Target, an HTH asnC-type domain-containing protein: MNIELDSIDLKILELLRQDSRLSHKEIGQAVHRTGQAVGARIAQLMDAGIIKNYTVAIKYEHKQFIQLFMNDQQAFIEVERLVKQYEQVDECFKVLGNACYMIVSHFDPPQLNEFIEQLSQWCRYSVETVMREIETR
Starting binder, a 92-residue minibinder: MSEEEKLARKLSKKNKKELRKLFKSFLKTGDVSDMVQFLLNSEPKDNKRIKYFLKMLFKKEEKKLKKTKRGKQLMQNMQDFLFSIYNFILDQ

Backbone model:
Amino acid sequence: MNIELDSIDLKILELLRQDSRLSHKEIGQAVHRTGQAVGARIAQLMDAGIIKNYTVAIKYEHKQFIQLFMNDQQAFIEVERLVKQYEQVDECFKVLGNACYMIVSHFDPPQLNEFIEQLSQWCRYSVETVMREIETR
Amino acid sequence: MSEEEKLARKLSKKNKKELRKLFKSFLKTGDVSDMVQFLLNSEPKDNKRIKYFLKMLFKKEEKKLKKTKRGKQLMQNMQDFLFSIYNFILDQ
């Protein structure tokens, strides 16, 4: 992050996290600033990369967290190739710990089996299937 | 002396002492979290040194760990962690 966030920046971010469709005027009323001032702050947050992008949260019928464990350098190349081939992969992170990668995905059971079969050629894995989401907001 | 051993020896006495302590804790818990934090708080030049030092500590315990199911799980956890460190180093 390239900038220091003040309390107004943090409140703007909080409001956008709850509802990114709020107008700059509506946010301004909550933080006691003009809509124009809010717009300028949001532009700065985007330029700094603190606001990464705007998207939608999709509720999928299926969700998985998949840890990948590797012992071969070739596996890194093949795993990164495979995750790009499946649209059901929502996120893939390199992680430091026991696993090398953490995948967030929304495969249905047959498609998950296919994906895991492909991954198993290169690495060991652990699949956690989401039973339900616990609301935290 | 191998290149790995040379790198491990370049770690300060203070860092070696702390890593031995964290490794002993790992043998009791199976948890790598404290070693992850140690690595994240270390300078990048020390990352390979830490990896090889932990590998040396692990090799000393391998024979004992093979003997039990719990020990074999610890071996797998440490092997996975060492490779995760390698992956982390490649990103730097």
């Amino acid at each position: 992050m390239n900038i220091e966030l003040d309390s107004i920046d943090l409140k703007i971010l909080e409001l956008l996290r709850q509802d990114s469709r709020l107008s700059h005027k509506e946010i301004g009323q909550a933080v006691h600033r003009t809509g124009q001032a809010v717009g300028a702050r949001i532009a700065q947050l985007m330029d700094a990369g603190i606001i990464k992008n705007y998207t939608v949260a999709i509720k999928y019928e299926h969700k998985q967290f998949i840890q990948l464990f590797m012992n071969d350098q070739q596996a890194f190349i093949e795993v990164e190739r495979l995750v790009k081939q499946y649209e059901q992969v929502d996120e893939c992170f390199k992680v430091l710990g026991n696993a090398c990668y953490m995948i967030v995905s929304h495969f249905d059971p047959p498609q998950l089996n296919e994906f895991i079969e492909q991954l198993s050629q290169w690495c060991r894995y652990s699949v956690e299937t989401v039973m339900r989401e616990i609301e935290t907001r | 002396m191998s290149e790995e051993e040379k790198l491990a020896r370049k770690l300060s006495k203070k860092n070696k002492k702390e890593l031995r302590k964290l490794f002993k804790s790992f043998l009791k818990t199976g948890d790598v979290s404290d070693m992850v934090q140690f690595l994240l708080n270390s300078e990048p030049k020390d990352n390979k040194r830490i990896k090889y030092f932990l590998k040396m500590l692990f090799k000393k315990e391998e024979k004992k760990l093979k003997k039990t199911k719990r020990g074999k799980q610890l071996m797998q956890n440490m092997q996975d962690f060492l490779f995760s460190i390698y992956n982390f180093i490649l990103d730097q």

Proteins with this kind of domain are typically DNA-binding transcription regulators. The site used here combines strands, the loops joining them and one stretch of helix. Leu96, Gly97, Asn98 and Ala99 form a loop, Phe69 and Met70 lead into Asn71 and Asp72, and Gln73 and Phe76 lie on a helix. Lys94, Cys100 and Arg124 come from strands. The surface is therefore mostly greasy, with exposed backbone and two positive charges.

The binder meets it with two helices. From helix 3, Val32 touches the target's Gly97, while Val36, Leu39 and Leu40 cover Leu96. Helix 5 supplies the rest, including Asp80, Phe81, Phe83, Ser84, Tyr86, Asn87 and Phe88. Asp80 and Asp91 form salt bridges with the target's Arg124 and Lys94.

Every structure and every binding outcome below was computed by a structure prediction model scoring the interface; nothing was measured. Each round is compared with the reference, the best design up to that point.

Problem: I wonder if you could help me understand the effect of L40K, in helix 3, on how well the binder is predicted to recognise the target.

Solution: Predicted recognition suffers badly, and the reference stays as it is. Leu40 rests against the target's Leu96, and with lysine the model no longer settles on a trustworthy pose. A likely reason is that a charged side chain is a poor partner for a greasy leucine.

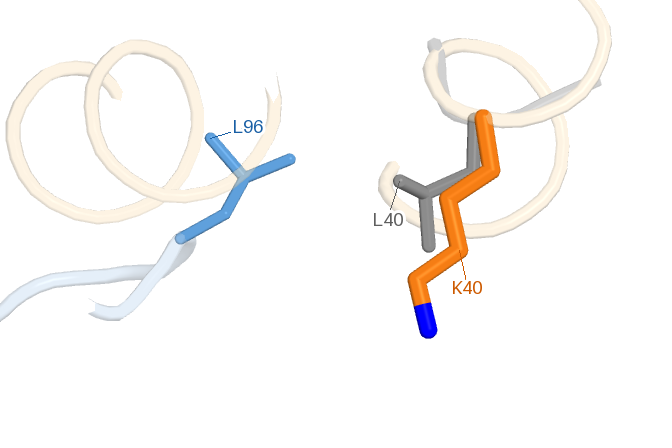
L40K beside the target's Leu96, with the old side chain in gray, the new one in orange and target residues in blue. The close-ups each come from a single predicted structure, whose polar contacts are dashed; a bond that most other predictions lack is treated as absent in the text.

Problem: Tell me what F81N, in helix 5, does to the predicted affinity for the target.

Solution: It lowers it sharply, so the reference is kept. Phe81 lies against the target's Gly97, and the asparagine variant has no reliable predicted pose. Asparagine is smaller and polar, so it probably cannot replace the broad greasy face of phenylalanine.

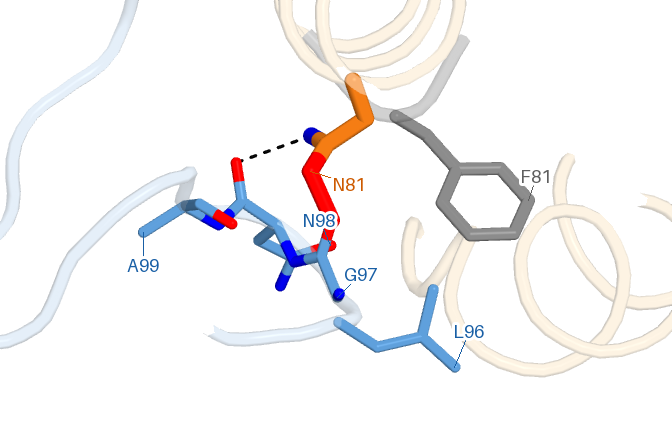
F81N near the target's Leu96, Gly97, Asn98 and Ala99.

Problem: Is the L22M + F83N + F88I variant worse at predicted binding than the reference?

Solution: No, the two are predicted to be comparable, and the reference does not change. Residue 22, in helix 2, has no lasting contact with the target before or after. Asn83 keeps Phe83's contacts with Met70 and Asn71 but loses Asp72. Ile88 still covers Leu96 and adds Lys94. Nearby, Ser84 loses hydrogen bonds to the backbone of Val95 and Ala99, while Phe81, Ser84 and Ile85 gain contact with Leu96. These gains and losses may offset one another, though the round cannot separate the three mutations.

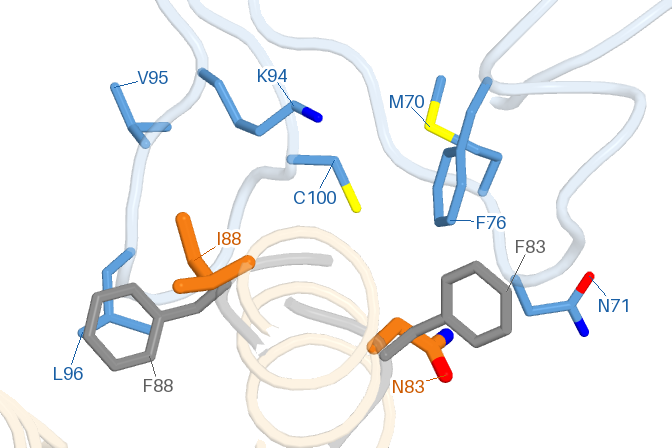
F83N and F88I near the target's Met70, Asn71, Lys94 and Leu96.

Problem: Is it true, as my colleague thinks, that the F81L + I85L + N87F variant is predicted to bind the target more poorly than the reference? I would value your opinion.

Solution: Yes, your colleague's view matches the prediction: binding is weaker, and the reference stays. Leu81 still touches Gly97, and Leu85 makes fuller contact with Leu96 than Ile85 did. At 87, the asparagine had reached Phe76, Lys94 and Cys100, with a side-chain hydrogen bond to the backbone of Cys100. Phe87 reaches Met70, Phe76 and Cys100 instead. Its side chain cannot hydrogen-bond, which may contribute, but the three mutations were made together.

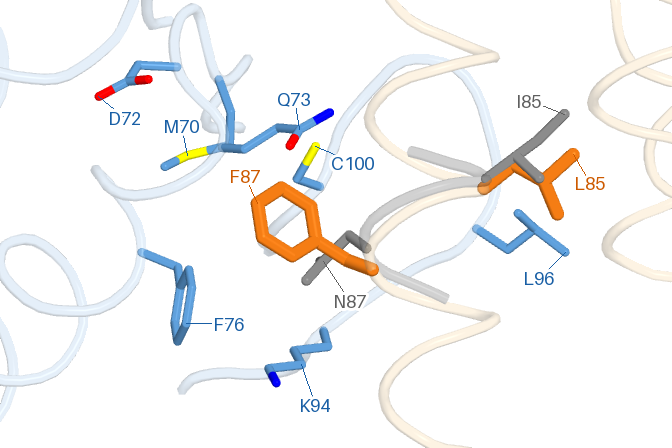
I85L and N87F near the target's Met70, Phe76, Leu96 and Cys100.

Problem: I wonder if you could help me understand the effect of K51Y + N77R + I85V on how well the binder is predicted to recognise the target.

Solution: Predicted recognition improves, and this variant becomes the reference, carrying all three mutations forward. Tyr51, in helix 4, only grazes the target's Gln73, where Lys51 had no lasting contact. Arg77 loses the backbone hydrogen bond that Asn77 made to Asn98. Val85 sits more firmly on Leu96 than Ile85 did, and Ser84 now touches Leu96 and Cys100, while giving up its hydrogen bonds to the backbone of Val95 and Ala99. Better greasy contact around Leu96 may help, but the credit cannot be assigned to one mutation.

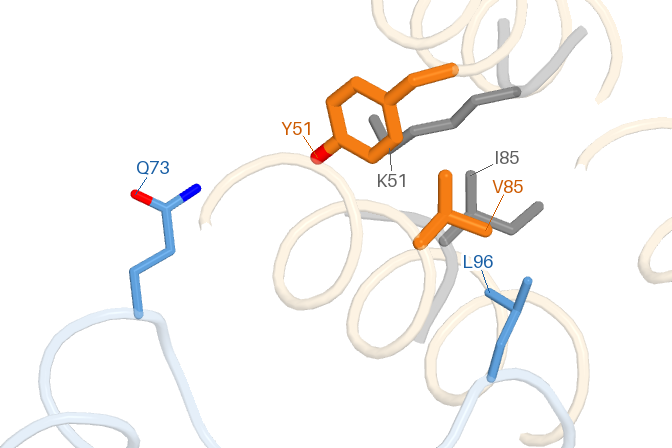
K51Y near the target's Gln73, and I85V near Leu96.

Problem: Tell me what S84W, in helix 5, does to the predicted affinity for the target.

Solution: It lowers it greatly, and the reference stands. Ser84 touches Leu96 and Cys100 and hydrogen-bonds to the backbone of Gly97. With tryptophan, the model finds no pose it can trust. The likely problem is size: a bulky ring system replaces one of the smallest side chains in a closely packed spot.

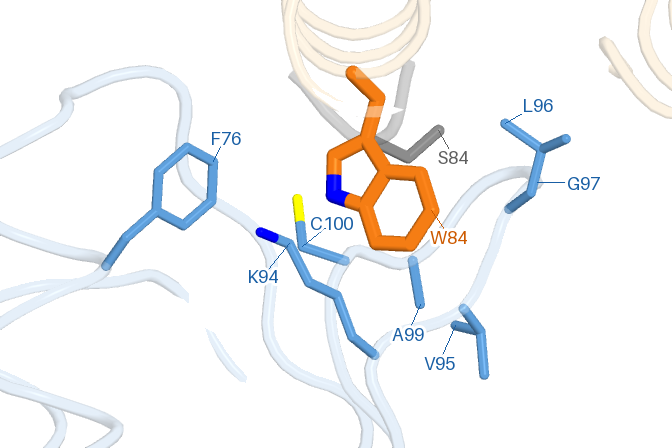
S84W near the target's Leu96, Gly97, Ala99 and Cys100.

Problem: Is the M56G + Y86F + N87F variant worse at predicted binding than the reference?

Solution: Yes, it is predicted to be worse, and the reference is unchanged. Residue 56, in helix 4, has no lasting target contact in either form. Phe86 still touches Gln73 but loses Tyr86's hydrogen bond to it, along with the contact to Phe76. Phe87 keeps Phe76 and Lys94 and adds Tyr101, but loses Asn87's hydrogen bond to Lys94. Losing polar partners is a plausible reason, shared among mutations that were not tested apart.

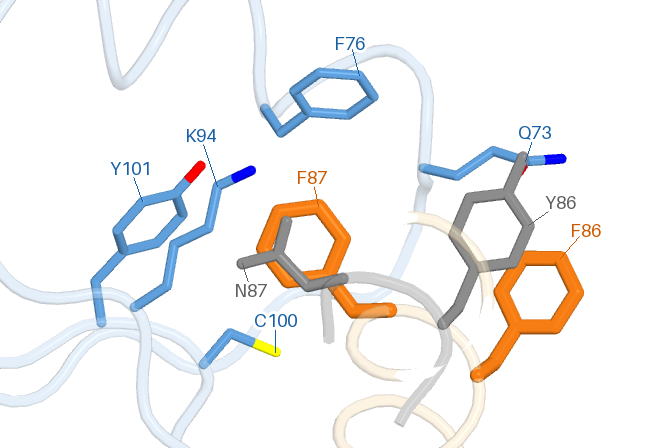
Y86F and N87F near the target's Gln73, Phe76, Lys94 and Tyr101.

Problem: Is it true, as my colleague thinks, that the N87G variant is predicted to bind the target more poorly than the reference? I would value your opinion.

Solution: No, it is predicted to bind more strongly, and N87G joins the reference. Asn87 touched Phe76 and Lys94 and hydrogen-bonded to Lys94. Glycine has no side chain to do this, but its backbone forms a hydrogen bond to Lys94. The contacts alone do not explain the gain; one possibility is that a smaller residue relieves crowding here.

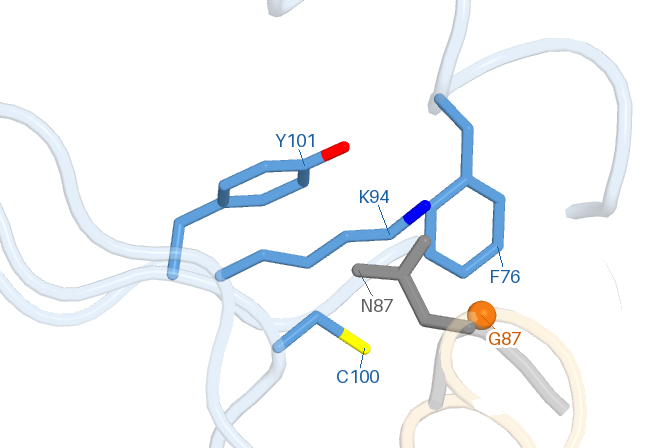
N87G near the target's Phe76, Lys94 and Cys100.

Problem: I wonder if you could help me understand the effect of D80Q + F83W + S84G on how well the binder is predicted to recognise the target.

Solution: Predicted recognition suffers severely, and the reference stays. Gln80 still touches Phe69 and gains a hydrogen bond to the backbone of Met70, but the salt bridge between Asp80 and Arg124 is gone. Trp83 keeps all of Phe83's contacts and adds Phe76 and a hydrogen bond to the backbone of Met70. Gly84 only skims Leu96 and Cys100 and loses the serine's bond to Gly97. Leu39 and Leu40 also come away from Leu96. The lost charge pair and serine hydroxyl are reasonable suspects, but no single mutation can be blamed.

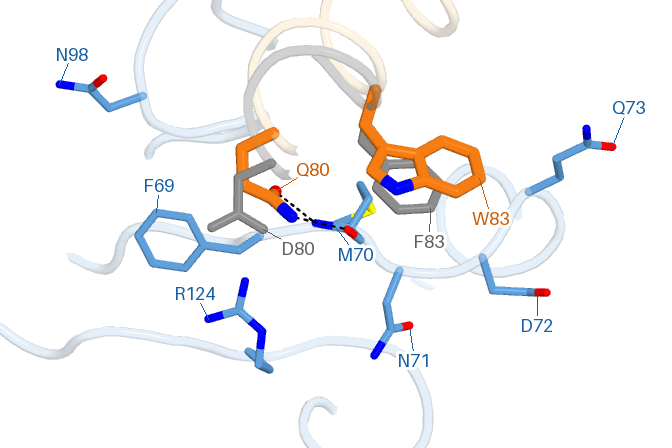
D80Q and F83W near the target's Phe69, Met70, Gln73 and Arg124.

Problem: Tell me what D34E, in helix 3, does to the predicted affinity for the target.

Solution: It leaves it essentially unchanged, and the reference is kept. Neither Asp34 nor Glu34 has a lasting target contact. The swap also preserves the negative charge, so a small effect is unsurprising.

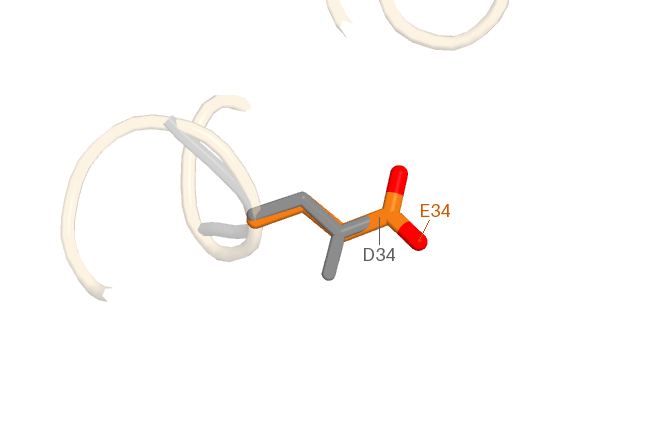
D34E, with no target residue close enough to be drawn.

Problem: Is the D80S variant worse at predicted binding than the reference?

Solution: Yes, it is predicted to be worse, so Asp80 remains. Serine keeps the contact with Phe69 and replaces the salt bridge to Arg124 with a hydrogen bond. Because this mutation was made alone, the loss belongs to it. The simplest inference is that neutral serine cannot match the attraction between opposite charges.

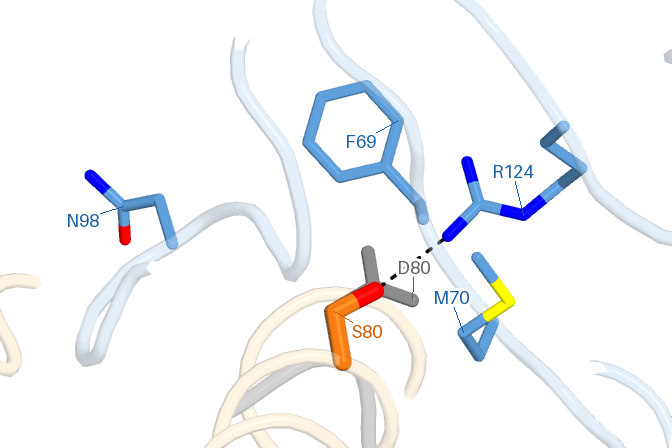
D80S near the target's Phe69 and Arg124.

Problem: Is it true, as my colleague thinks, that the V85N variant is predicted to bind the target more poorly than the reference? I would value your opinion.

Solution: Yes, your colleague and the model agree, and the predicted loss is large. The reference is unchanged. Asn85 still touches Leu96, as Val85 did, but neighbouring Ser84 loses its own contact there. A polar amide is probably a poor match for leucine, even when it stays close.

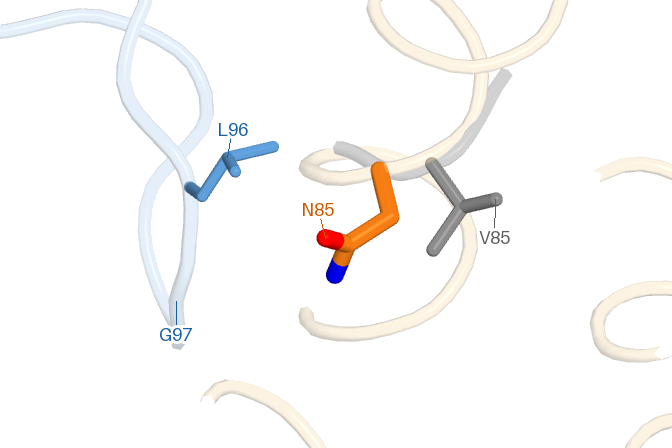
V85N near the target's Leu96 and Gly97.

Problem: I wonder if you could help me understand the effect of F81T + V85I + Y86H on how well the binder is predicted to recognise the target.

Solution: Predicted recognition suffers, and the reference stays. Thr81 exchanges Phe81's contact with Gly97 for a hydrogen bond to Asn98. Ile85 still covers Leu96. His86 keeps the hydrogen bond to Gln73 but loses Phe76. Ser84 also drops its contacts with Leu96 and Cys100. Reduced greasy contact is a likely factor, though the mutations are not separated.

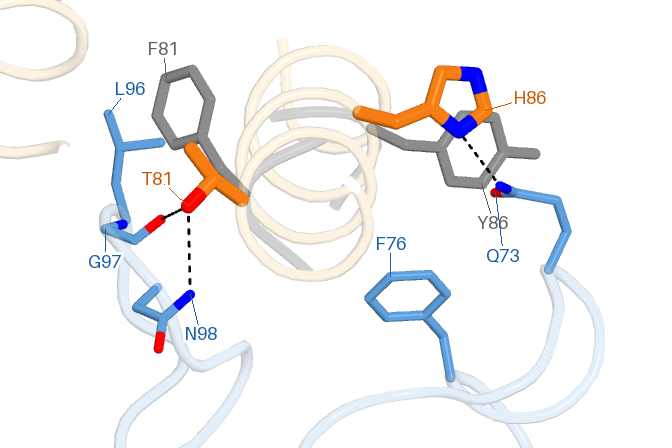
F81T and Y86H near the target's Gln73, Phe76, Gly97 and Asn98.

Problem: Tell me what S84P does to the predicted affinity for the target.

Solution: It lowers it greatly, and Ser84 is retained. Pro84 touches Leu96, Gly97, Ala99 and Cys100, more residues than serine did, yet the hydrogen bond to the backbone of Gly97 disappears. Proline's side chain has no hydroxyl to make that bond, which probably matters more than the extra contact.

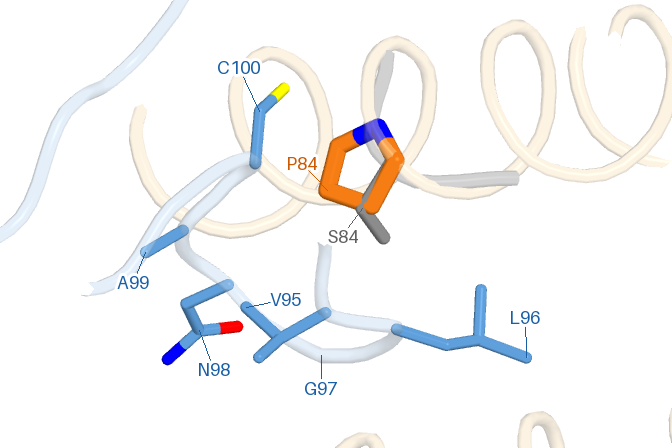
S84P near the target's Leu96, Gly97, Ala99 and Cys100.

Problem: Is the L22E variant worse at predicted binding than the reference?

Solution: No, they are predicted to be comparable, and the reference does not change. Residue 22, in helix 2, has no lasting contact with the target as leucine or glutamate. Even a new negative charge seems to matter little at a position this detached from the interface.

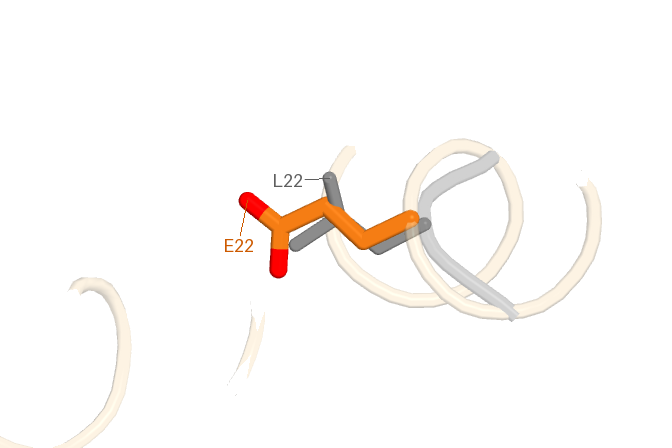
L22E, with no target residue close enough to be drawn.

Problem: Is it true, as my colleague thinks, that the R77K + F81D + L90D variant is predicted to bind the target more poorly than the reference? I would value your opinion.

Solution: Yes, your colleague's view fits the prediction, by a wide margin, and the reference stays. Arg77 only brushes Asn98, whereas Phe81 lies on Gly97 and Leu90 on Phe76. The variant has no dependable predicted pose. Putting acidic groups in place of two greasy side chains is the likeliest cause, but their shares cannot be divided.

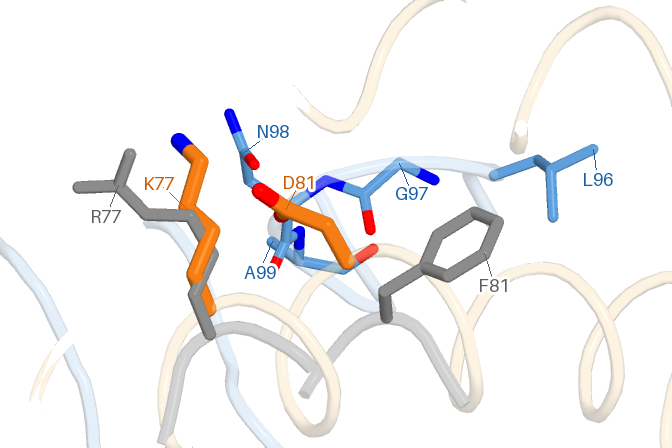
R77K and F81D near the target's Leu96, Gly97 and Asn98.

Problem: I wonder if you could help me understand the effect of D80R + Y86F + F88H on how well the binder is predicted to recognise the target.

Solution: Predicted recognition suffers severely, and the reference is kept. Arg80 still touches Phe69, but the salt bridge to Arg124 is lost. Phe86 keeps Gln73 and Phe76 without the tyrosine's hydrogen bond, and His88 has only slight contact with Leu96. Placing one positive charge near another is a probable contributor, among three mutations made together.

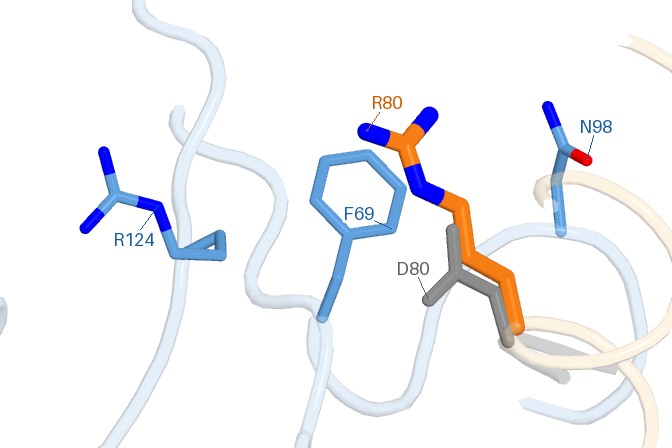
D80R near the target's Phe69, Asn98 and Arg124.

The last reference is the overall best: the starting binder with K51Y + N77R + I85V + N87G. It is predicted to bind far better than the start, in a pose the model holds with confidence.

Final binder: MSEEEKLARKLSKKNKKELRKLFKSFLKTGDVSDMVQFLLNSEPKDNKRIYYFLKMLFKKEEKKLKKTKRGKQLMQRMQDFLFSVYGFILDQ

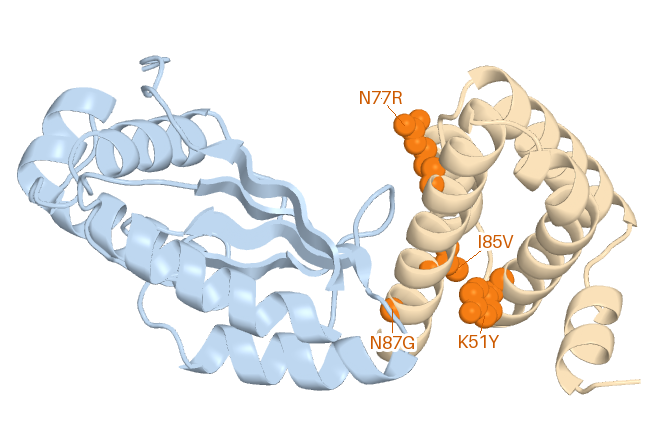
The whole final complex, with the target in pale blue, the binder in pale orange and the side chains that differ from the start as orange spheres.

What does this target want from a binder? The predictions favor a greasy cover over Leu96 and Gly97. Leu40 and Phe81 look important, since a lysine at 40 or an asparagine at 81 is costly on its own. Position 85 favors a greasy side chain too: valine sits in the best design, and asparagine is strongly disfavored.

Position 84 favors serine, small and able to hydrogen-bond to the loop's backbone. Tryptophan and proline each fail there alone, and glycine appears only in a losing combination. Position 80 favors aspartate opposite Arg124. Serine is worse on its own, while glutamine and arginine lose in company.

At 87, glycine is favored over asparagine, and phenylalanine appears only in losing combinations. Tyr86 seems worth keeping for its contacts with Gln73 and Phe76, though its replacements were never tested alone. Positions 83 and 88 may be more forgiving, since F83N and F88I together, alongside L22M, cost nothing noticeable; F83W and F88H appear only in variants that lose badly. Asp91, paired with Lys94, was never varied.

Away from the interface, positions 22 and 34 tolerate change. The predictions advise against charge on the greasy patch, bulk at 84 and any loss of the negative charge facing Arg124.